The binder covered a patch near the C-terminus of bacterial large ribosomal subunit protein uL24, where short strands and loops presented acidic side chains, an arginine, exposed backbone and a cluster of leucines.

Target sequence: MKKIRKGDKVKVIAGNDRGREGDVMRVYPNIERIIVKGVGIITRHQRPTQRQREGGIIEREGTIPLSNVLLICPECDRPTRVGFTVLETGEKLRLCKQCGQSFD

Starting antibody Fv: VH: QVQLVQSGAEVKKPGASVKVSCKASGYTFTDYNIHWVRQAPGQGLEWMGWISTYSGNPNYAQKFQGRVTMTRDTSISTAYMELSRLRSDDTAVYYCARRQNFGEIPGFLGLAYWGQGTLVTVSS VL: DIQMTQSPSSLSASVGDRVTITCRASQSIKGGLNWYQQKPGKAPKLLIYAASSLQSGVPSRFSGSGSGTDFTLTISSLQPEDFATYYCQQDLDRTRTFGQGTKVEIK

Backbone model:
């Protein structure tokens, strides 16, 4: 059961991008890092390809530590720690610790 | 006592806009979203969206995207819903609503507090 | 959007009858289902939240059950004051869609 998932909105609370918000593009659970849209921008050289004849310097999102973000609750729009609600069926939903609402 | 008091009834012509207010009292305004729900005469309830009173960010039902604007003023604990390019089928009672108190039963929470409703009539 | 379909659209029943209203979601909403009562000229009143939890001040003759896609509101012994329209509403998805309503008429 993961607290932060692809598609979640997060707020960066530590590191060079502190204060920025964005959508989670990818989660790397084994190394505890994530890619957040518009956050952790790095510069990289792109070689020419058959479809793109001119290579060049591009910017794209790098990884940041998972510990550097909080979920922005989809129900109350607050940065929050995440808990879990266990349904009578045994299924688990995420729980916003700020507003008390469960969400998927 | 939680109370939501809405602005009075309005009569509008097609193509105009209407802005309905919802003044909250009896709780910390920024702790709870305000939802907007409308009901055309003889018809069912239709959810229009909600606004985060904390951030000011809205979430609109797809049907109203591009015509509705939801805002709030935290200094007077008031939420607003504005609907533009009005048509005759926008004639309805418009409600603001707030969910139950957060509390001892976390999970799924319903809309427990409702304004008195605002009739908006759109006629030529 | 998650579509909510209520059945029946209307019904007539006598005082003391057991009344059952159903609500079906177009996809699983798990336990995220609310029930509302609305009388003519009044704002809706929350009866049941989280599929089966009774709101404070609501008589115990009202009950809710179900999970996933199929939900039921039951009035165990219909009273004259229960003449109203009843709505379900999904509370899993951020869009909070309502069912079309069920009108209950007392004979």
């Amino acid at each position: 059961m993961k607290k932060i998932r692809k598609g979640d909105k997060v707020k960066v609370i530590a590191g060079n991008d502190r204060g920025r918000e964005g959508d989670v593009m990818r989660v790397y659970p084994n190394i505890e890092r994530i890619i957040v849209k518009g956050v952790g921008i790095i510069t990289r050289h792109q070689r020419p390809t058959q479809r793109q004849r001119e290579g060049g310097i591009i910017e794209r999102e790098g990884t940041i530590p998972l510990s550097n973000v909080l979920l922005i609750c989809p129900e109350c729009d607050r940065p929050t720690r995440v808990g879990f609600t266990v349904l009578e069926t045994g299924e688990k939903l995420r729980l916003c610790k700020q507003c008390g609402q469960s969400f998927d | 006592q939680v109370q939501l008091v809405q602005s009075g009834a309005e009569v509008k012509k097609p193509g105009a806009s209407v802005k309905v207010s919802c003044k909250a009292s009896g709780y910390t305004f920024t702790d709870y979203n305000i939802h907007w729900v409308r009901q055309a005469p003889g018809q069912g309830l239709e959810w229009m969206g909600w606004i985060s009173t904390y951030s000011g960010n809205p979430n609109y039902a797809q049907k109203f995207q591009g015509r509705v604007t939801m805002t709030r003023d935290t200094s007077i604990s008031t939420a607003y819903m504005e609907l533009s390019r009005l048509r005759s089928d926008d004639t309805a009672v418009y409600y603001c609503a707030r969910r139950q108190n957060f509390g001892e039963i976390p999970g799924f929470l319903g809309l427990a507090y409702w304004g008195q409703g605002t009739l908006v009539t759109v006629s030529s | 959007d998650i579509q909510m379909t209520q059945s029946p659209s209307s019904l007539s029943a006598s005082v003391g009858d057991r009344v059952t209203i159903t609500c079906r979601a177009s996809q699983s909403i798990k336990g995220g289902l609310n029930w509302y009562q609305q009388k003519p000229g009044k704002a809706p009143k929350l009866l049941i939240y989280a599929a089966s939890s009774l709101q404070s001040g609501v008589p115990s003759r009202f009950s809710g059950s179900g999970s996933g896609t199929d939900f039921t509101l039951t009035i165990s012994s219909l009273q004259p004051e229960d003449f109203a329209t009843y709505y379900c509403q999904q509370d899993l998805d951020r869009t909070r869609t309502f069912g079309q309503g069920t009108k209950v008429e007392i004979k």

Residues were numbered sequentially along each chain, not by an antibody scheme. All structures and binding outcomes here came from computation, and none was measured.

At the start, heavy CDR-H1 and CDR-H2 faced target E75, D77 and R78, with a salt bridge from heavy D31 to target R78. CDR-H3 lay along target L93, L95, C99, Q101 and S102. The light chain reached target P74 and E75 on one side and L87, L93 and D104 on the other. Each variant was built from, and compared with, the working design, the leading sequence at that point.

## Variant 1: heavy R99S and F108A

Both swaps shortened CDR-H3 side chains. Heavy R99 had formed a salt bridge with target E75 and a hydrogen bond to Q101, while heavy F108 rested on target L93. The variant came out far behind in the prediction. No reliable binding arrangement emerged, and the lost charge, the lost hydrophobic surface or both could have been responsible.

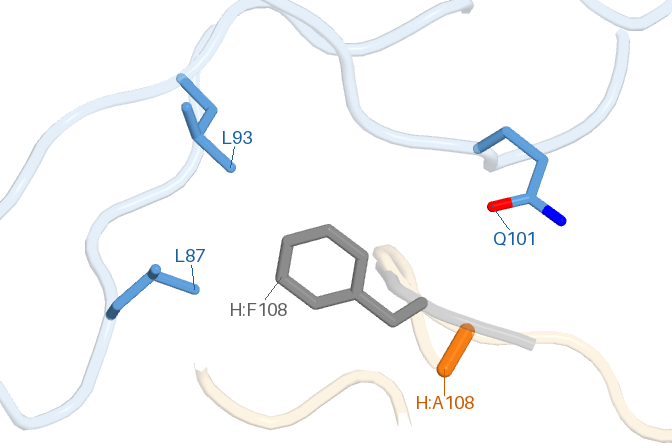
Heavy F108A near target L87, L93 and Q101, with the old side chain gray, the new one orange and target residues blue. The close-ups each come from a single predicted structure, whose polar contacts are dashed; the discussion ignores those that don't recur across predictions.

## Variant 2: light L92F

Light L92, in CDR-L3, had only grazed target D104. With phenylalanine there, the modelled interface deteriorated. The ring lay against D104, and heavy W50 gained contact with target E75. An aromatic ring was probably a poor neighbour for a carboxylate, which favors water or polar partners.

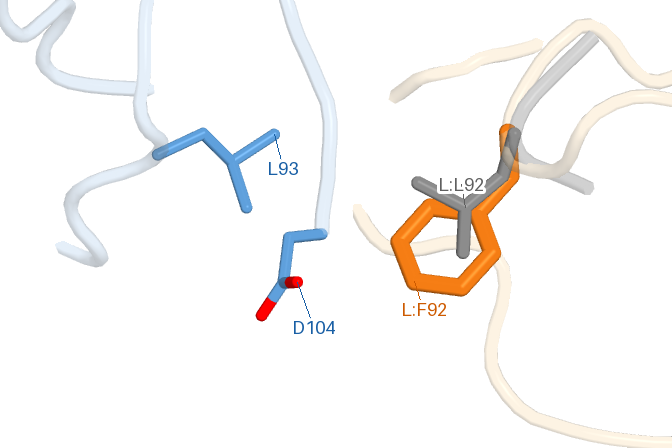
Light L92F with target L93 and D104.

## Variant 3: light K30N

In CDR-L1, light K30 had lain across target L87 and L93 and formed a salt bridge with D104. Asparagine was far inferior by the score, and the complex could no longer be modelled with confidence. Lysine offers a long hydrocarbon stem for leucines and a charged tip for an acid; the short, neutral amide presumably served neither role.

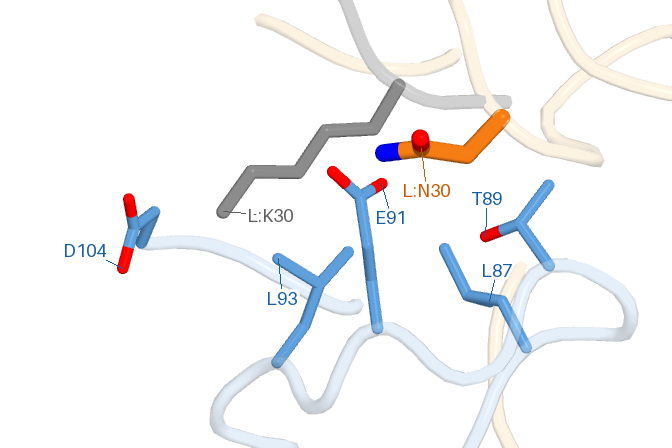
Light K30N with target L87, T89, E91, L93 and D104.

## Variant 4: heavy N57D and G107K

Heavy N57, in CDR-H2, had hydrogen-bonded to target D77, and the backbone of heavy G107, in CDR-H3, had bonded to target Q101 and S102. The pair fell far behind in the prediction. Its placement was uncertain. Aspartate may have repelled D77, and lysine may have crowded the close backbone approach that glycine allowed.

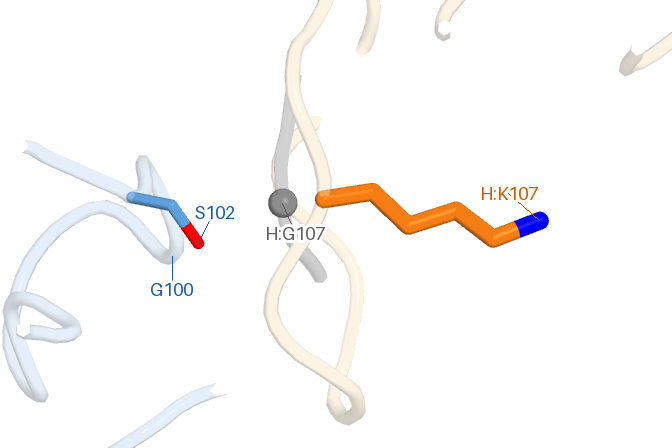
Heavy G107K with target G100 and S102, the variant laid onto the earlier design's pose.

## Variant 5: heavy F108G and light L92I

These swaps removed the heavy F108 ring from target L93 and replaced light L92, which skimmed target D104, with its isomer. The modelled interface deteriorated severely. Again no dependable complex formed. Stripping the cover from L93 was a plausible cause, though isoleucine might also have contributed.

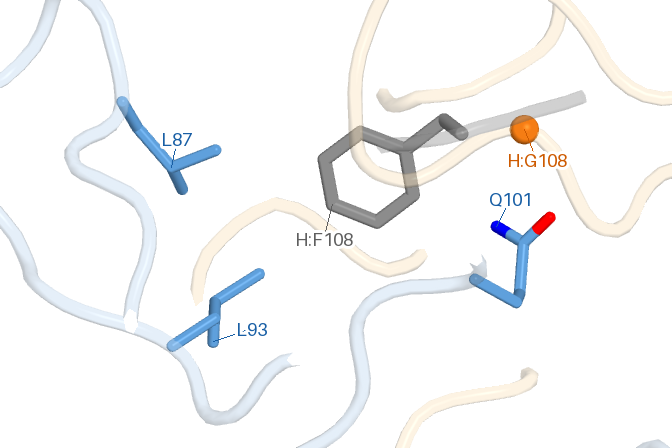
Heavy F108G with target L87, L93 and Q101.

## Variant 6: light D93S

Light D93, in CDR-L3, had made no lasting contact with the target. The serine variant came out ahead in the prediction and became the working design. Serine made no steady contact either, but heavy W50 now met target E75, heavy Y54 met target D77, and the backbone of light D91 bonded to target Q101. The effect seemed indirect, perhaps from removing negative charge near an acidic surface or letting the loop settle differently.

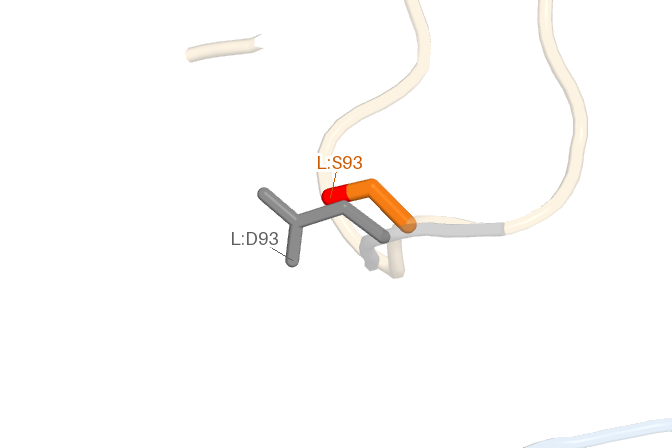
Light D93S, with no target residue close enough to be drawn.

## Variant 7: light L92F

This swap was repeated in the new background, where light L92 rested on target L93. Phenylalanine was again inferior by the score. It lay against target D104 instead, apparently trading a well-matched leucine pairing for a less suitable polar neighbour.

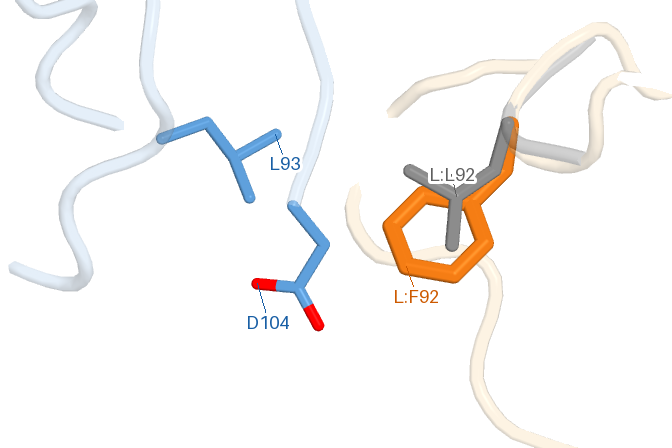
Light L92F beside target L93 and D104.

## Variant 8: heavy F108I

Heavy F108 now touched target L93 and S102. Isoleucine left the design behind in the prediction. It kept L93 but not S102, and light L92 gained contact with target D104. Heavy W50 lost target E75, while hydrogen bonds from heavy R99 to the target C99 backbone and from light D91 to target Q101 disappeared. Hydrophobicity alone seemed insufficient; the ring's shape probably helped seat the surrounding loops.

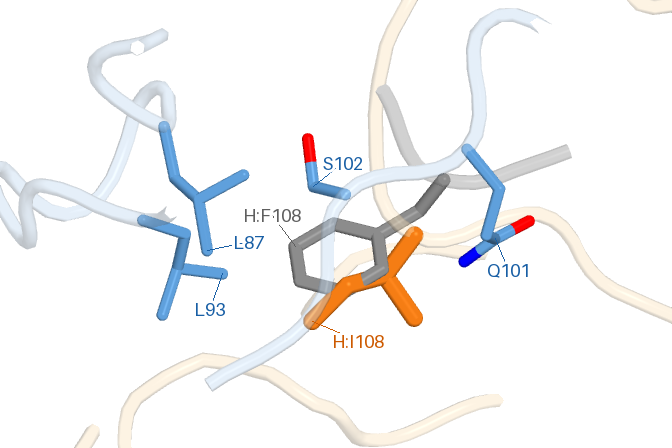
Heavy F108I with target L87, L93, Q101 and S102.

## Variant 9: heavy T30N and N57D

Heavy T30, in CDR-H1, had bonded to target R78 through its backbone, and heavy N57 had bonded to target D77. The modelled interface deteriorated. Heavy N30 kept the backbone bond, whereas heavy D57 brought a negative charge close to D77 in place of a hydrogen bond. Repulsion was the likelier cause, although neither swap was tested alone.

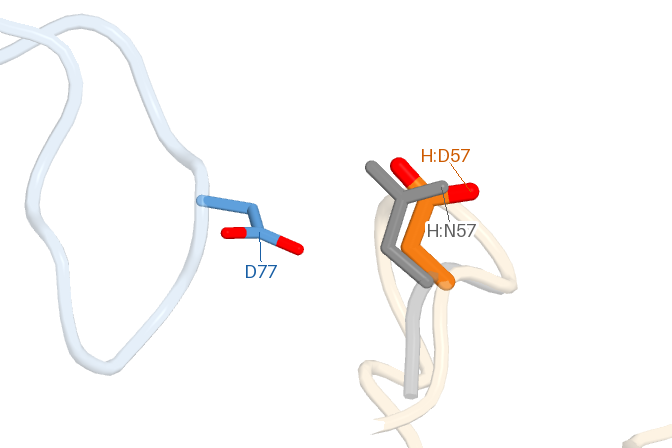
Heavy N57D with target D77.

## Variant 10: heavy S52D and light L92F

Heavy S52, in CDR-H2, had lightly brushed target C76 and D77, while light L92 sat on target L93. By the score, this combination was far inferior. No trustworthy pose was found. Light L92F had already been unfavorable alone, and another carboxylate near D77 probably compounded the damage.

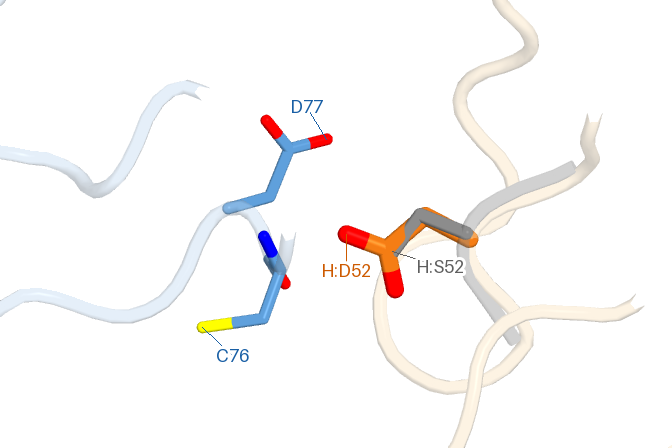
Heavy S52D with target C76 and D77, the variant laid onto the earlier design's pose.

## Variant 11: heavy Y54F and F108Y

One hydroxyl was removed from heavy Y54, which lay against target D77 and R78 from CDR-H2, and another was added to heavy F108, which touched target L93 and S102. The variant finished far behind in the prediction. Heavy F54 retained only R78, and heavy Y108 contacted target L87 and L93. A hydroxyl among leucines may have been costly, but these modest shifts did not explain so large a decline.

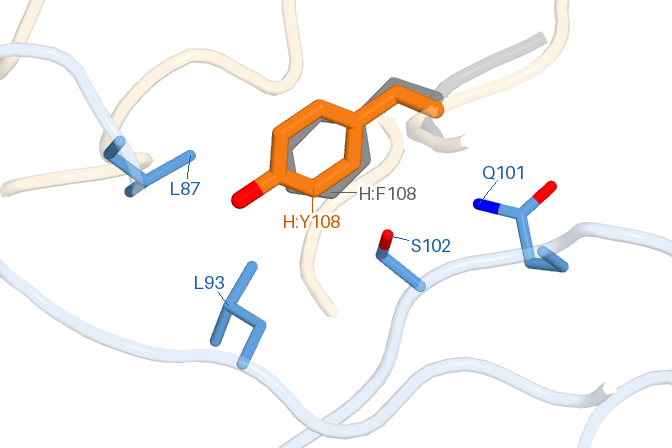
Heavy F108Y with target L87, L93, Q101 and S102.

## Variant 12: heavy W50N and L109F

Heavy W50, in CDR-H2, had pressed against target E75, and heavy L109, in CDR-H3, had just reached target C99 and G100. The modelled interface improved, and both swaps entered the working design. Heavy N50 scarcely met E75, and heavy R99 lost its hydrogen bond to target Q101, but heavy F109 settled on target G100 and Q101. A flat ring could suit the backbone exposed at a glycine, though the benefit could not be assigned to either swap.

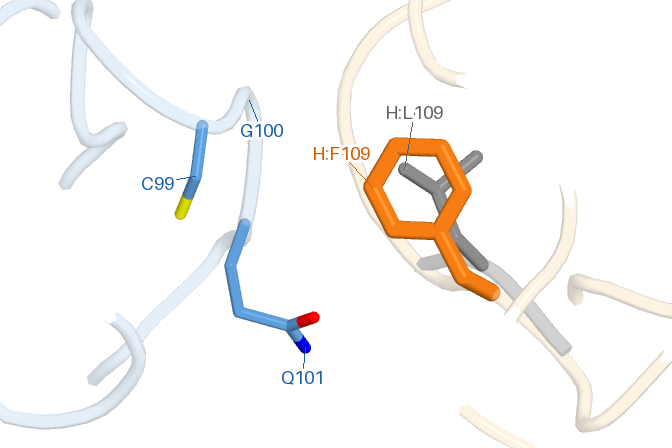
Heavy L109F with target C99, G100 and Q101.

## Variant 13: heavy N57K

Lysine replaced heavy N57, a hydrogen-bond partner of target D77. The prediction was essentially unchanged, and asparagine was retained. Heavy K57 lay against D77 but also approached the positive target K9, so attraction and repulsion may have cancelled.

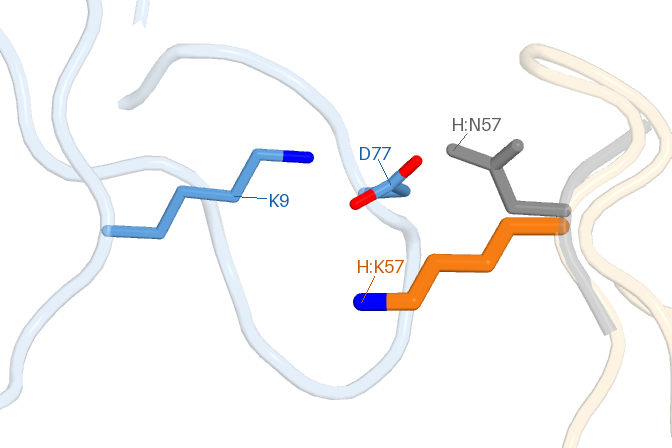
Heavy N57K with target K9 and D77.

## Variant 14: heavy N50G and light L92M

Heavy N50 had been in marginal contact with target E75, and light L92 had rested on target L93. The variant was about level by the score and was not adopted. Heavy G50 had no steady contact, and light M92 moved against target D104. Unless the effects offset each other, the asparagine contributed little and flexible methionine fitted better than a rigid ring had.

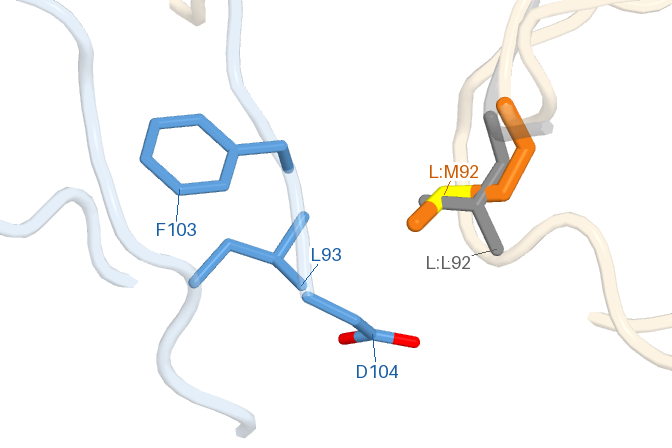
Light L92M with target L93, F103 and D104.

## Variant 15: heavy G107L and F108Q

Heavy G107 had formed backbone-to-backbone hydrogen bonds with target G100 and S102, and heavy F108 had covered target L93 and S102. These swaps came out behind in the prediction. Heavy L107 turned to target T85 and L87, heavy Q108 to target G100, and heavy F109 left target G100 and Q101 for S102. Heavy N50 gained a hydrogen bond to target E75 and light K30 touched target E91, but light D91 lost its bond to target Q101. CDR-H3 appeared to have shifted, with the new contacts failing to replace its backbone pairing.

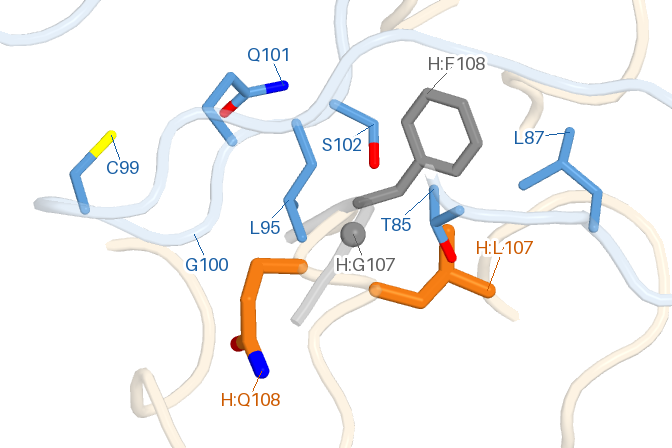
Heavy G107L and F108Q with target T85, L87, L95, C99, G100, Q101 and S102.

## Variant 16: heavy S52V and F102L

Heavy S52 now bonded to the target C76 backbone and touched D77, while heavy F102, in CDR-H3, lay on target C99 and G100. The variant was superior by the score, and both swaps were kept. Heavy V52 fitted against C76 and D77 without the hydrogen bond, and heavy L102 only skimmed C99 and G100. Valine may have filled the space better, or leucine may have eased crowding; their effects were not separated.

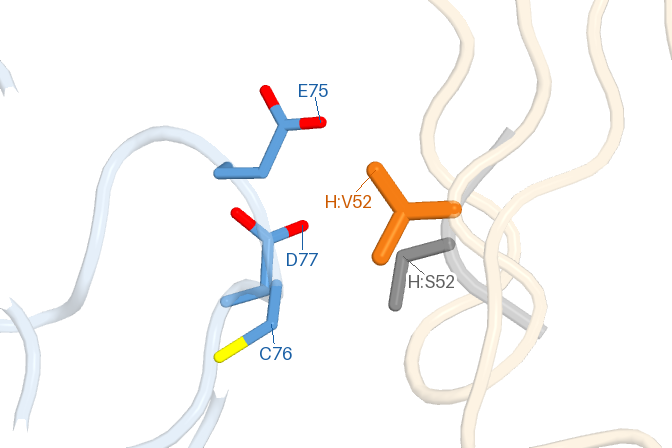
Heavy S52V with target E75, C76 and D77.

## The resulting design and the target's preferences

Variant 16 was the best design overall, carrying heavy W50N, S52V, F102L and L109F with light D93S. It came out far ahead of the start in the prediction, with a confidently modelled interface.

Final sequence: VH: QVQLVQSGAEVKKPGASVKVSCKASGYTFTDYNIHWVRQAPGQGLEWMGNIVTYSGNPNYAQKFQGRVTMTRDTSISTAYMELSRLRSDDTAVYYCARRQNLGEIPGFFGLAYWGQGTLVTVSS VL: DIQMTQSPSSLSASVGDRVTITCRASQSIKGGLNWYQQKPGKAPKLLIYAASSLQSGVPSRFSGSGSGTDFTLTISSLQPEDFATYYCQQDLSRTRTFGQGTKVEIK

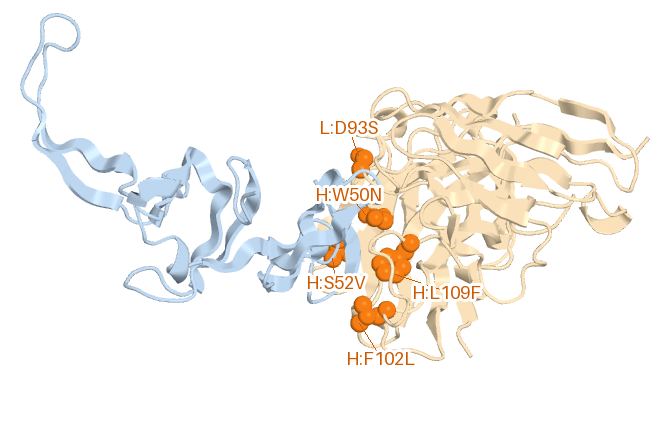
The final complex, with the target pale blue, the binder pale orange and side chains differing from the start as orange spheres.

Around target L87 and L93, the predictions favored phenylalanine at heavy 108, leucine at light 92 and a long, positive side chain at light 30, whose lysine finally paired with target E91. Along target C99 to S102, they favored a close backbone approach by heavy G107, accompanied by heavy F109 and hydrogen bonds from heavy R99 and light D91.

At target E75 to R78, the favored design matched charges, with light R96 opposite E75 and heavy D31 opposite R78. It surrounded target D77 with neutral residues: heavy S55 and N57 for hydrogen bonds, and heavy V52 and Y54 for packing. Several of these were never varied alone, so their importance was inferred largely from the structure.

The predictions argued against acids beside target D77 or at light 93, phenylalanine at light 92, and shortening light K30 to asparagine. Every variant that replaced heavy G107 or F108 also fell behind, so the models favored leaving that part of CDR-H3 intact.